A binder for this site on a TusA family sulfurtransferase has to cover a small nonpolar patch while accommodating the acidic and basic side chains around it. Burying the patch is favorable, but taking water away from a neighboring charge is costly unless the binder supplies a partner.

Target sequence: MNRTQEASILRHDKPGERPDVTLDLRGVKCPMTFVRVKLALDKMNPDQHLEVLLDSGEAMHNVPRSIKEEGHRILKVEKSFGNSFSLLIQRNGEA

Starting design, a helical minibinder of 77 residues: DEEERREEERARRLLRQLAEIALWIRRNGVEITREEAEELLRYIEKLRRRPRNGKIVRRVEKFIEALRRILEEIEEA

This is the structural model for those sequences.
Amino acid sequence: MNRTQEASILRHDKPGERPDVTLDLRGVKCPMTFVRVKLALDKMNPDQHLEVLLDSGEAMHNVPRSIKEEGHRILKVEKSFGNSFSLLIQRNGEA
Amino acid sequence: DEEERREEERARRLLRQLAEIALWIRRNGVEITREEAEELLRYIEKLRRRPRNGKIVRRVEKFIEALRRILEEIEEA
Repeated sequence: MNRTQEASILRHDKPGERPDVTLDLRGVKCPMTFVRVKLALDKMNPDQHLEVLLDSGEAMHNVPRSIKEEGHRILKVEKSFGNSFSLLIQRNGEA
Repeated sequence: DEEERREEERARRLLRQLAEIALWIRRNGVEITREEAEELLRYIEKLRRRPRNGKIVRRVEKFIEALRRILEEIEEA
């Protein structure tokens, strides 16, 4: 029995809901966290989904606030391994 | 009126973001990588394009220009 299969089973994987872009910002400090998120969203098409991995703490306050201020939508927040979080963000239609 | 109030609030938030970037640059000066400086420059240029009322936009533009010059020196180092 390989342990990768068990980890996959425990994850809430849904093939149709994979993000269009994944951005790992664990270990990154503000302001580079929200700066990089906004730059990534600028390169994406409207309504595409961005997954962002963040450490707990200041980033989890600053990044979601910054995203909502630009009119993007946070679709899901999940706790990930350790003390990190995963945000699923939908890019708005704004150019 | 209400539209002007909302625009002033957005400008205030923007100025706080720029101040946070400025403080980060001061704290990390020699440790800022070329890639980080480049990313900040792209972000700051994006902020410049926002059409807004003249007083608030001009204040933001002056702050952005000051930060841009510092970041360009870091990127070139």

All structures and binding outcomes here come from computation, and none is measured. Each mutant is built on the working design, the best so far, and compared with it. Substituted residues always belong to the binder.

## Mutant 1: position 20

The first mutant has phenylalanine in place of Glu20, a helix 1 residue that only grazes the target's Pro31, Phe34 and Asn62. The result is a predicted loss, and the starting design stays. The new ring rests against the target's Phe34, but a purely nonpolar side chain may be a poor match for this partly polar edge.

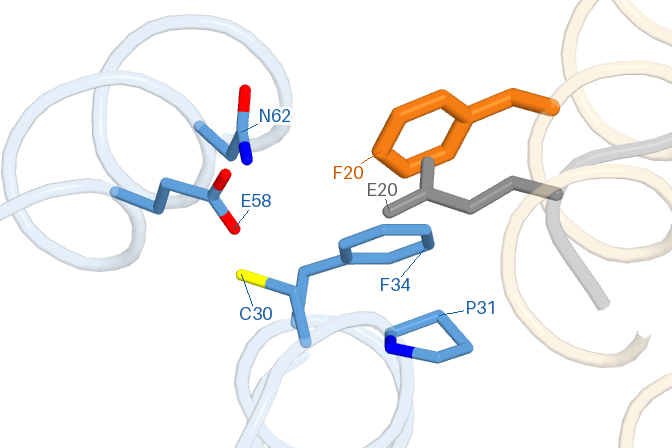
Phenylalanine (orange) in place of Glu20 (gray), with the target's Cys30, Pro31, Phe34, Glu58 and Asn62 in blue. Dashes in these pictures mark polar contacts in a single prediction; the description keeps to bonds found in a majority of the models.

## Mutant 2: position 17

Phenylalanine goes in place of Gln17, which lies on helix 1 in light contact with the target's Phe34, Ser66 and Glu69. A large predicted loss rules it out. The complex can no longer be modelled reliably, perhaps because the ring is too bulky and nonpolar for this spot.

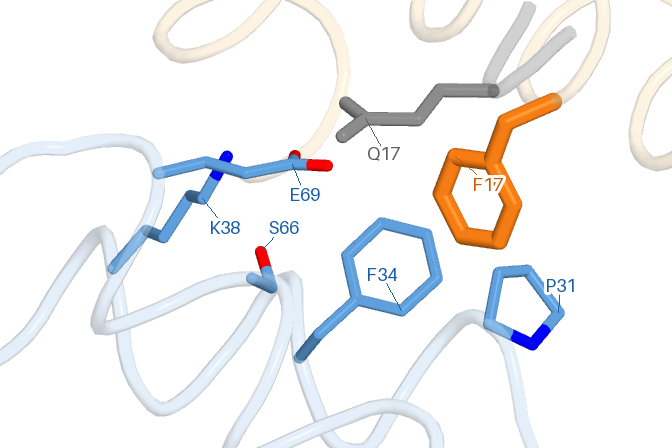
Phenylalanine in place of Gln17, overlaid on the earlier pose with the target's Pro31, Phe34, Lys38, Ser66 and Glu69.

## Mutant 3: positions 17, 20 and 30

This mutant combines glutamate in place of Gln17, tyrosine in place of Glu20 and isoleucine in place of Val30. Gln17 and Glu20 skim the surface around the target's Phe34, while Val30, in a loop, makes no lasting contact. Together they bring a predicted gain, and all three enter the working design.

Both new helix 1 residues lie against the target's Phe34. Glu17 also forms a salt bridge with the target's Lys38, and Tyr20 meets its Cys30 and hydrogen-bonds to its Glu58. The binder's Tyr43 loses contact with that same Phe34. Pairing nonpolar contact with a polar partner probably helps, though no single substitution can be credited.

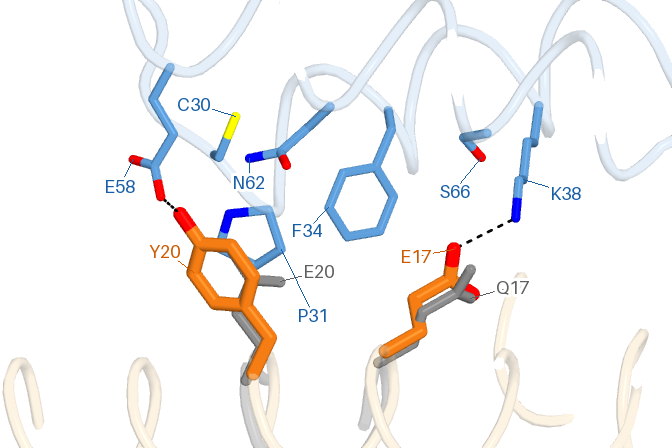
Tyrosine in place of Glu20 and glutamate in place of Gln17, with the target's Cys30, Pro31, Phe34, Lys38, Glu58, Asn62 and Ser66.

## Mutant 4: positions 13 and 46

Glutamine stands in place of Arg13 on helix 1, and arginine in place of Lys46 on helix 2. The old residues form salt bridges with the target's Glu69 and Asp42, respectively. The pair yields a predicted gain and is carried forward.

Gln13 lies along the target's Arg65 and Glu69. Arg46 bridges the target's Asp42 and Glu70, despite approaching its positive Lys38. Elsewhere, the binder's Glu17, Tyr43 and Arg50 gain contacts with the target's Ser66, Phe34 and Glu69, respectively. Arginine's longer reach may help at position 46, as may shedding a positive charge near the target's Arg65.

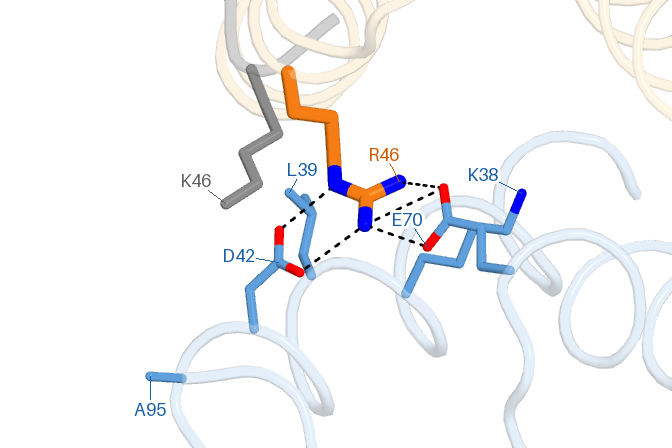
Arginine in place of Lys46, with the target's Lys38, Leu39, Asp42 and Glu70.

## Mutant 5: position 10

Here lysine is in place of Arg10, which leans on the target's Glu69 from helix 1. Predicted binding is essentially unchanged, so Arg10 stays. Lysine keeps both the charge and the contact, which likely makes the two interchangeable.

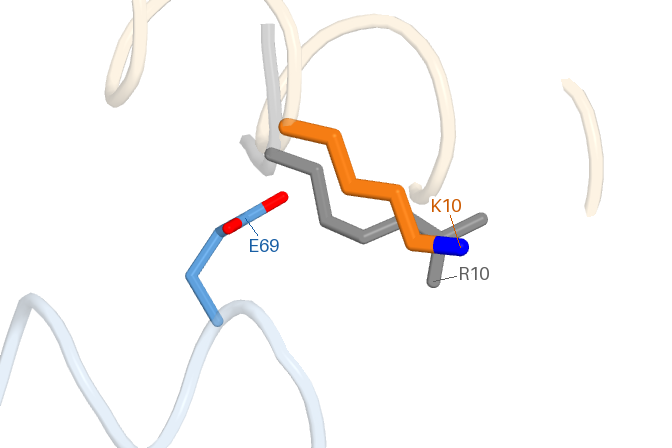
Lysine in place of Arg10, with the target's Glu69.

## Mutant 6: positions 24 and 46

The substitutions are phenylalanine in place of Trp24, which covers the target's Pro31 and Met32 from helix 1, and asparagine in place of Arg46, the partner of its Asp42 and Glu70. The prediction hardly moves, and neither is kept.

Phe24 covers the same residues, while Asn46 hydrogen-bonds to the target's Asp42. The salt bridges at position 46 disappear, as does the one from the binder's Arg50 to the target's Glu69. They may be dispensable, unless the substitutions offset each other.

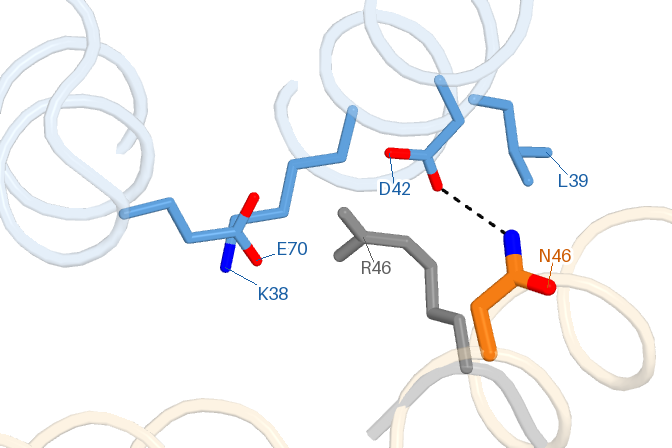
Asparagine in place of Arg46, with the target's Lys38, Leu39, Asp42 and Glu70.

## Mutant 7: position 39

Serine goes in place of Glu39, a helix 2 residue that stretches across the target's Met32, Arg36 and Leu39 and forms a salt bridge with that arginine. The predicted loss is large, and Glu39 remains. Serine only brushes the target's Leu39, so the likely cause is the combined loss of charge pairing and packing.

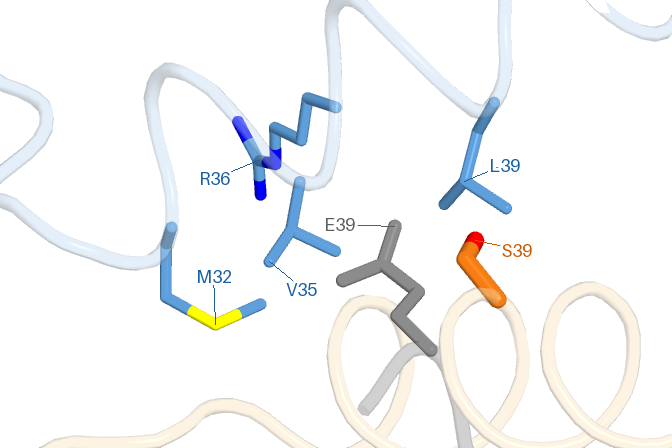
Serine in place of Glu39, with the target's Met32, Val35, Arg36 and Leu39.

## Mutant 8: positions 10 and 17

This mutant has glutamate in place of Arg10, which touches the target's Glu69, and aspartate in place of Glu17, which engages its Phe34, Lys38 and Ser66. Neither gain nor loss is predicted, and the working design stands. Glu10 makes only faint contact, but Asp17 retains the packing, salt bridge and hydrogen bond, suggesting that either acid can serve at position 17.

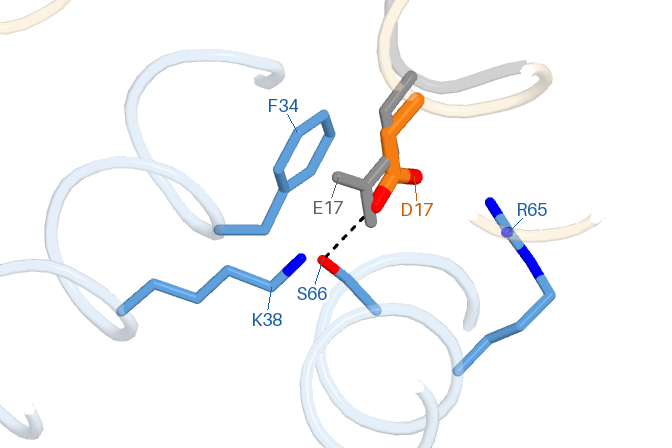
Aspartate in place of Glu17, with the target's Phe34, Lys38, Arg65 and Ser66.

## Mutant 9: positions 39 and 50

Valine in place of Glu39 comes with glycine in place of Arg50. Glu39 pairs with the target's Arg36, and Arg50 reaches from a loop to its Glu69 and Glu70. The mutant suffers a large predicted loss and is dropped. No dependable bound arrangement emerges. Valine lacks glutamate's reach and charge, which fits the serine result, though the loop substitution may also contribute.

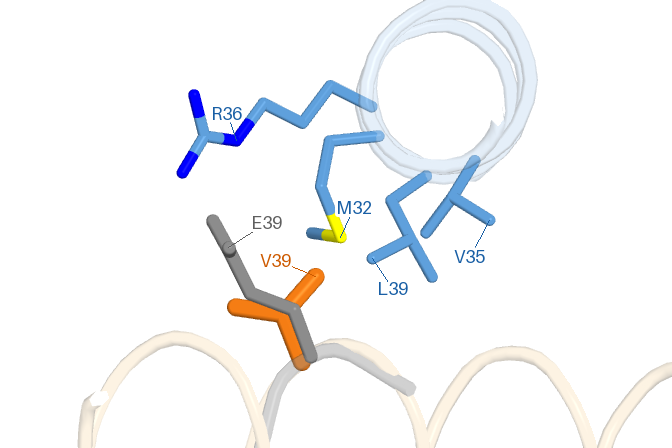
Valine in place of Glu39, overlaid on the earlier pose with the target's Met32, Val35, Arg36 and Leu39.

## Mutant 10: position 44

Phenylalanine goes in place of Ile44, a helix 2 residue with no persistent target contact. This gives a predicted gain, and Phe44 joins the working design.

The ring has no stable contact with the target either, but the interface shifts. The binder's Leu14 now meets the target's Glu69, and Ile21 reaches the target's Phe34. The binder's Tyr43 and Arg46 lose some contacts, and its Glu17 nears the target's like-charged Glu69. These changes do not clearly explain the gain, which may come from altered packing between the binder's helices.

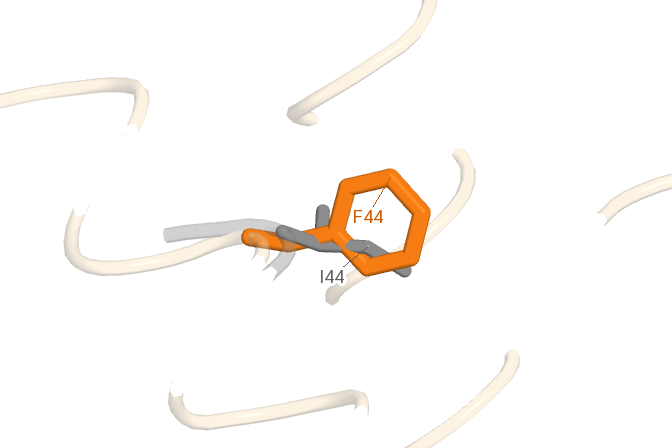
Phenylalanine in place of Ile44, with no target residue near enough to show.

## Mutant 11: positions 11, 21 and 42

This mutant carries asparagine in place of Ala11, valine in place of Ile21 and glutamate in place of Arg42. On helix 1, Ala11 has no regular target contact and Ile21 sits on the target's Pro31 and Phe34. On helix 2, Arg42 grazes the target's Leu39. A predicted loss follows, and none is retained.

Val21 keeps the same partners and Glu42 settles against the target's Leu39, so the contacts offer no clear cause. Asparagine and valine both favor helices less than the residues they replace, which could matter.

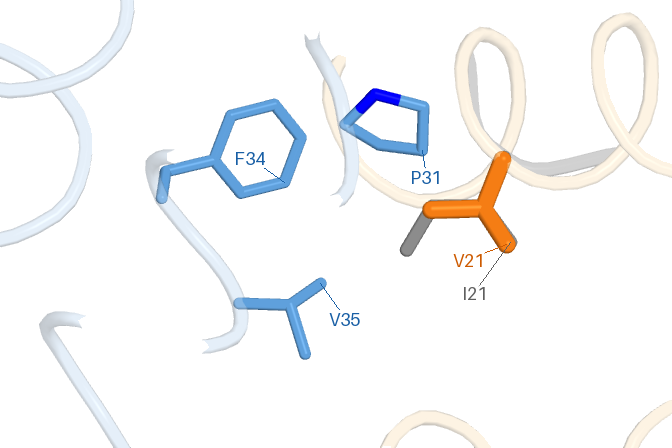
Valine in place of Ile21, with the target's Pro31, Phe34 and Val35.

## Mutant 12: positions 24 and 36

Histidine is in place of Trp24, which now touches only the target's Pro31, and aspartate is in place of Glu36, which meets its Met32 from helix 2. The pair is set aside after a predicted loss. Both contacts survive, and Asp36 even adds a salt bridge with the target's Arg36. The contacts leave the loss unexplained, although aspartate's low helix propensity is one possibility.

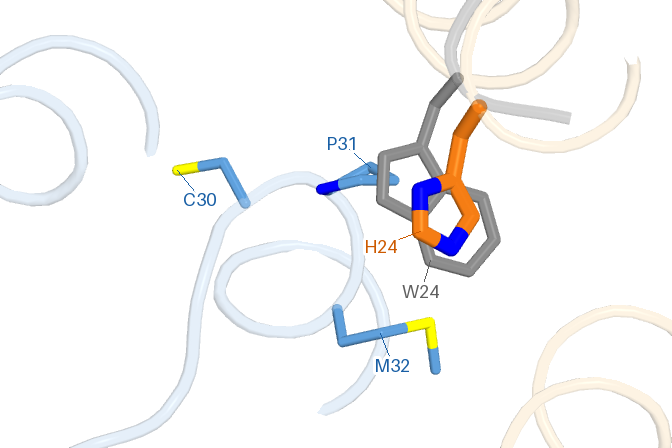
Histidine in place of Trp24, with the target's Cys30, Pro31 and Met32.

## Mutant 13: positions 11, 24 and 42

Asparagine in place of Ala11 and glutamate in place of Arg42 return, now with glutamine in place of Trp24. Of the old residues, only Trp24 makes firm contact, with the target's Pro31. The outcome is a predicted loss, leaving the working design as it is. Gln24 still meets that proline and Glu42 rests on the target's Leu39. The substitutions shared with mutant 11 are plausible causes, but neither is isolated.

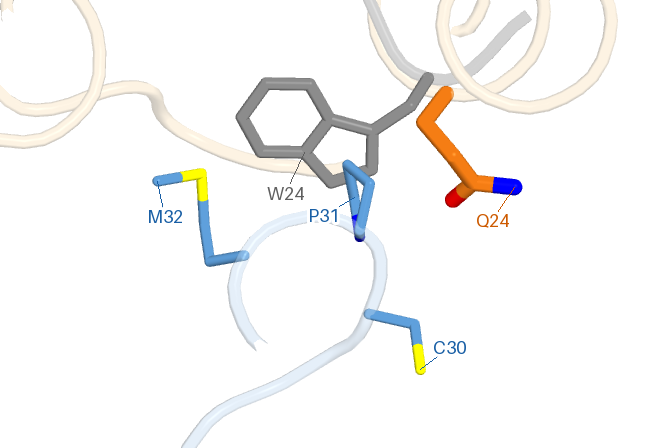
Glutamine in place of Trp24, with the target's Cys30, Pro31 and Met32.

## Mutant 14: positions 32 and 42

Proline goes in place of Ile32, a loop residue without lasting target contact, and glutamate in place of Arg42, at the edge of the target's Leu39. A loss is predicted, and both are discarded. Glu42 lies against that leucine and gains a salt bridge with the target's Lys43. Its recurrence in losing mutants makes it suspect despite these contacts, though proline could also strain the loop.

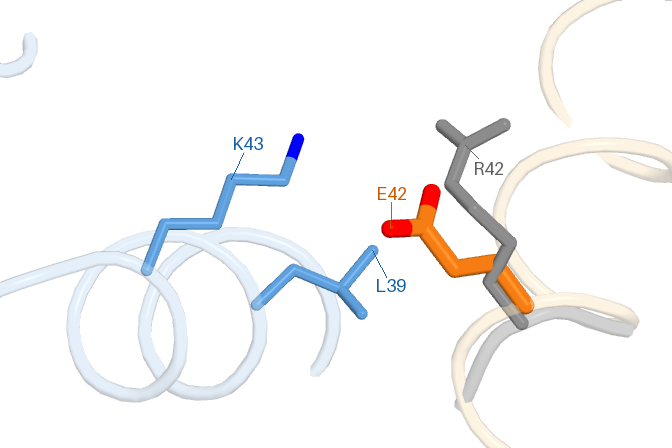
Glutamate in place of Arg42, with the target's Leu39 and Lys43.

## Mutant 15: positions 24 and 77

Glutamine appears in place of Trp24, over the target's Pro31, and in place of Ala77, the terminal residue, which is off the interface. Predicted binding holds level, and neither is adopted. Gln24 keeps the proline contact, and the binder's Tyr20 adds a hydrogen bond to the target's Asn62. This suggests that the loss in mutant 13 owes more to position 11 or 42 than to 24.

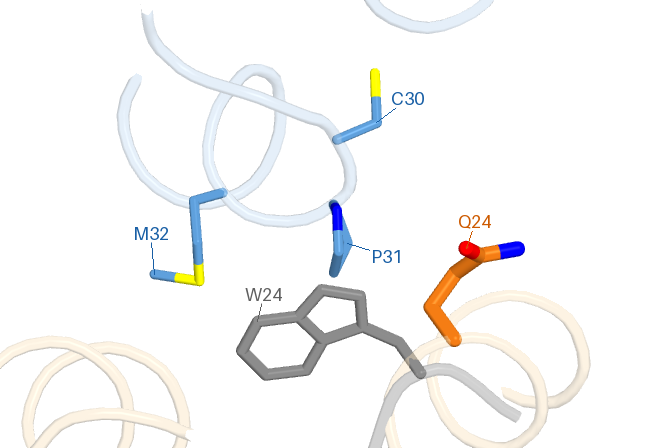
Glutamine in place of Trp24, beside the target's Cys30, Pro31 and Met32.

## Mutant 16: position 10

Lysine in place of Arg10, a neighbor of the target's Glu69, is now tested with Phe44 present. The prediction shows no real difference, so arginine stays. Lysine scarcely reaches that glutamate, implying that the contact contributes little.

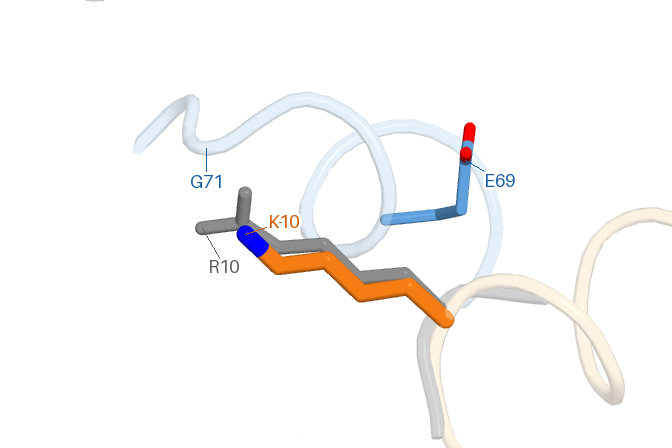
Lysine in place of Arg10, with the target's Glu69 and Gly71.

## Mutant 17: position 2

This mutant has proline in place of Glu2, at the start of helix 1 and clear of the target. It is neutral in the prediction and is not kept. Proline makes no target contact either, and is probably tolerated because a helix's first turn does not need its backbone amide hydrogens.

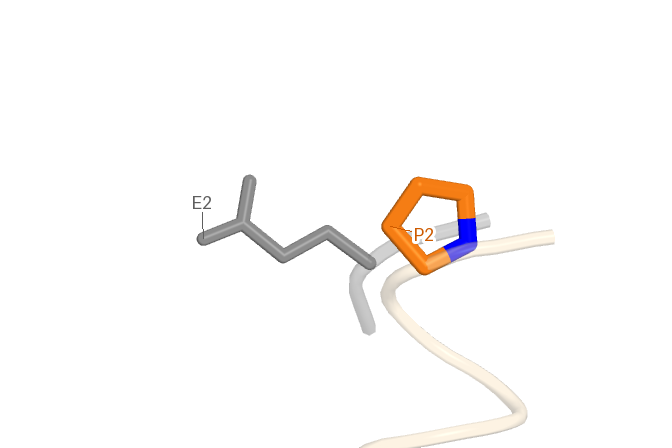
Proline in place of Glu2, with the old binder overlaid on the new pose and no target residue in range.

## Mutant 18: position 7

Glutamine stands in place of Glu7, a helix 1 residue with no sustained target contact. Predicted binding stays about where it was, and Glu7 remains. Gln7 also lacks a target partner, so the charge here seems to matter little.

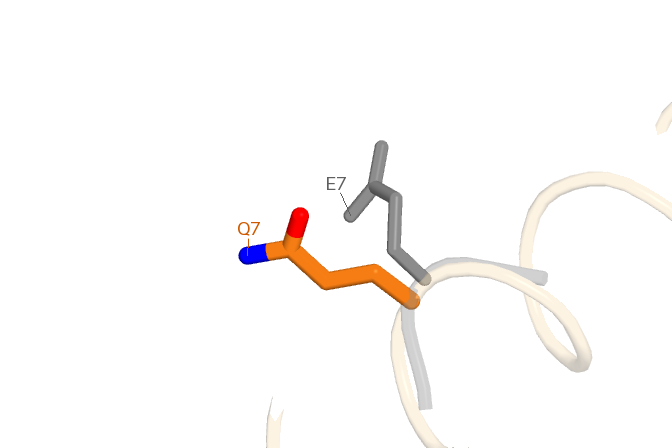
Glutamine in place of Glu7, with no target residue close enough to draw.

## Mutant 19: position 39

Tyrosine goes in place of Glu39, which still spans the target's Met32 and Leu39 and pairs with its Arg36. The substitution causes a large predicted loss and is rejected. The binder cannot be placed on the target with confidence. Since small, branched and aromatic replacements all fare badly, this position probably needs glutamate's combination of length and charge.

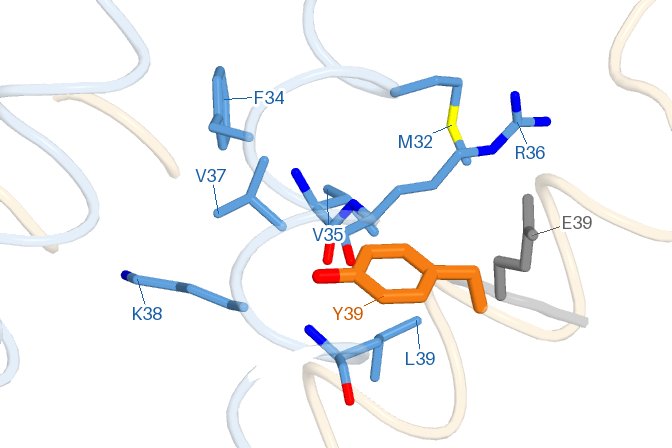
Tyrosine in place of Glu39, overlaid on the earlier pose with target residues including Met32, Val35, Arg36 and Leu39.

## The final design

The best design overall is mutant 10, which differs from the start by Gln13, Glu17, Tyr20, Ile30, Phe44 and Arg46. Its interface is modelled with confidence, and its predicted gain over the starting design is large.

Final sequence: DEEERREEERARQLLRELAYIALWIRRNGIEITREEAEELLRYFERLRRRPRNGKIVRRVEKFIEALRRILEEIEEA

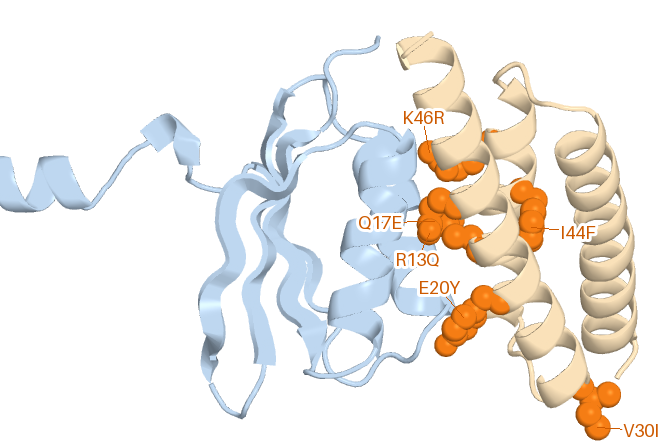
The final complex, with the target in pale blue, the binder in pale orange and side chains that differ from the start as orange spheres.

## What this target wants

The predictions favor nonpolar cover for the target's Pro31, Met32, Phe34 and Val35, supplied largely by the binder's Ile21, Trp24, Leu40 and Tyr43, alongside residues that both pack and make a polar bond. The clearest preference is glutamate at position 39, facing the target's Arg36. An acid at 17 for the target's Lys38 and Ser66, and tyrosine at 20 for its Glu58, are also favored, as are glutamine at 13 and arginine at 46, though each arrives alongside other substitutions. Phenylalanine at 44 helps without a direct contact. Positions 2, 7 and 10 appear tolerant, and 24 can accept phenylalanine or glutamine in some combinations.

The predictions argue against replacing Glu39, against phenylalanine at 17 or 20 and, less certainly, against glutamate at 42. They also caution against choosing a mutant for an added salt bridge alone, since new bridges at positions 36 and 42 both accompany predicted losses.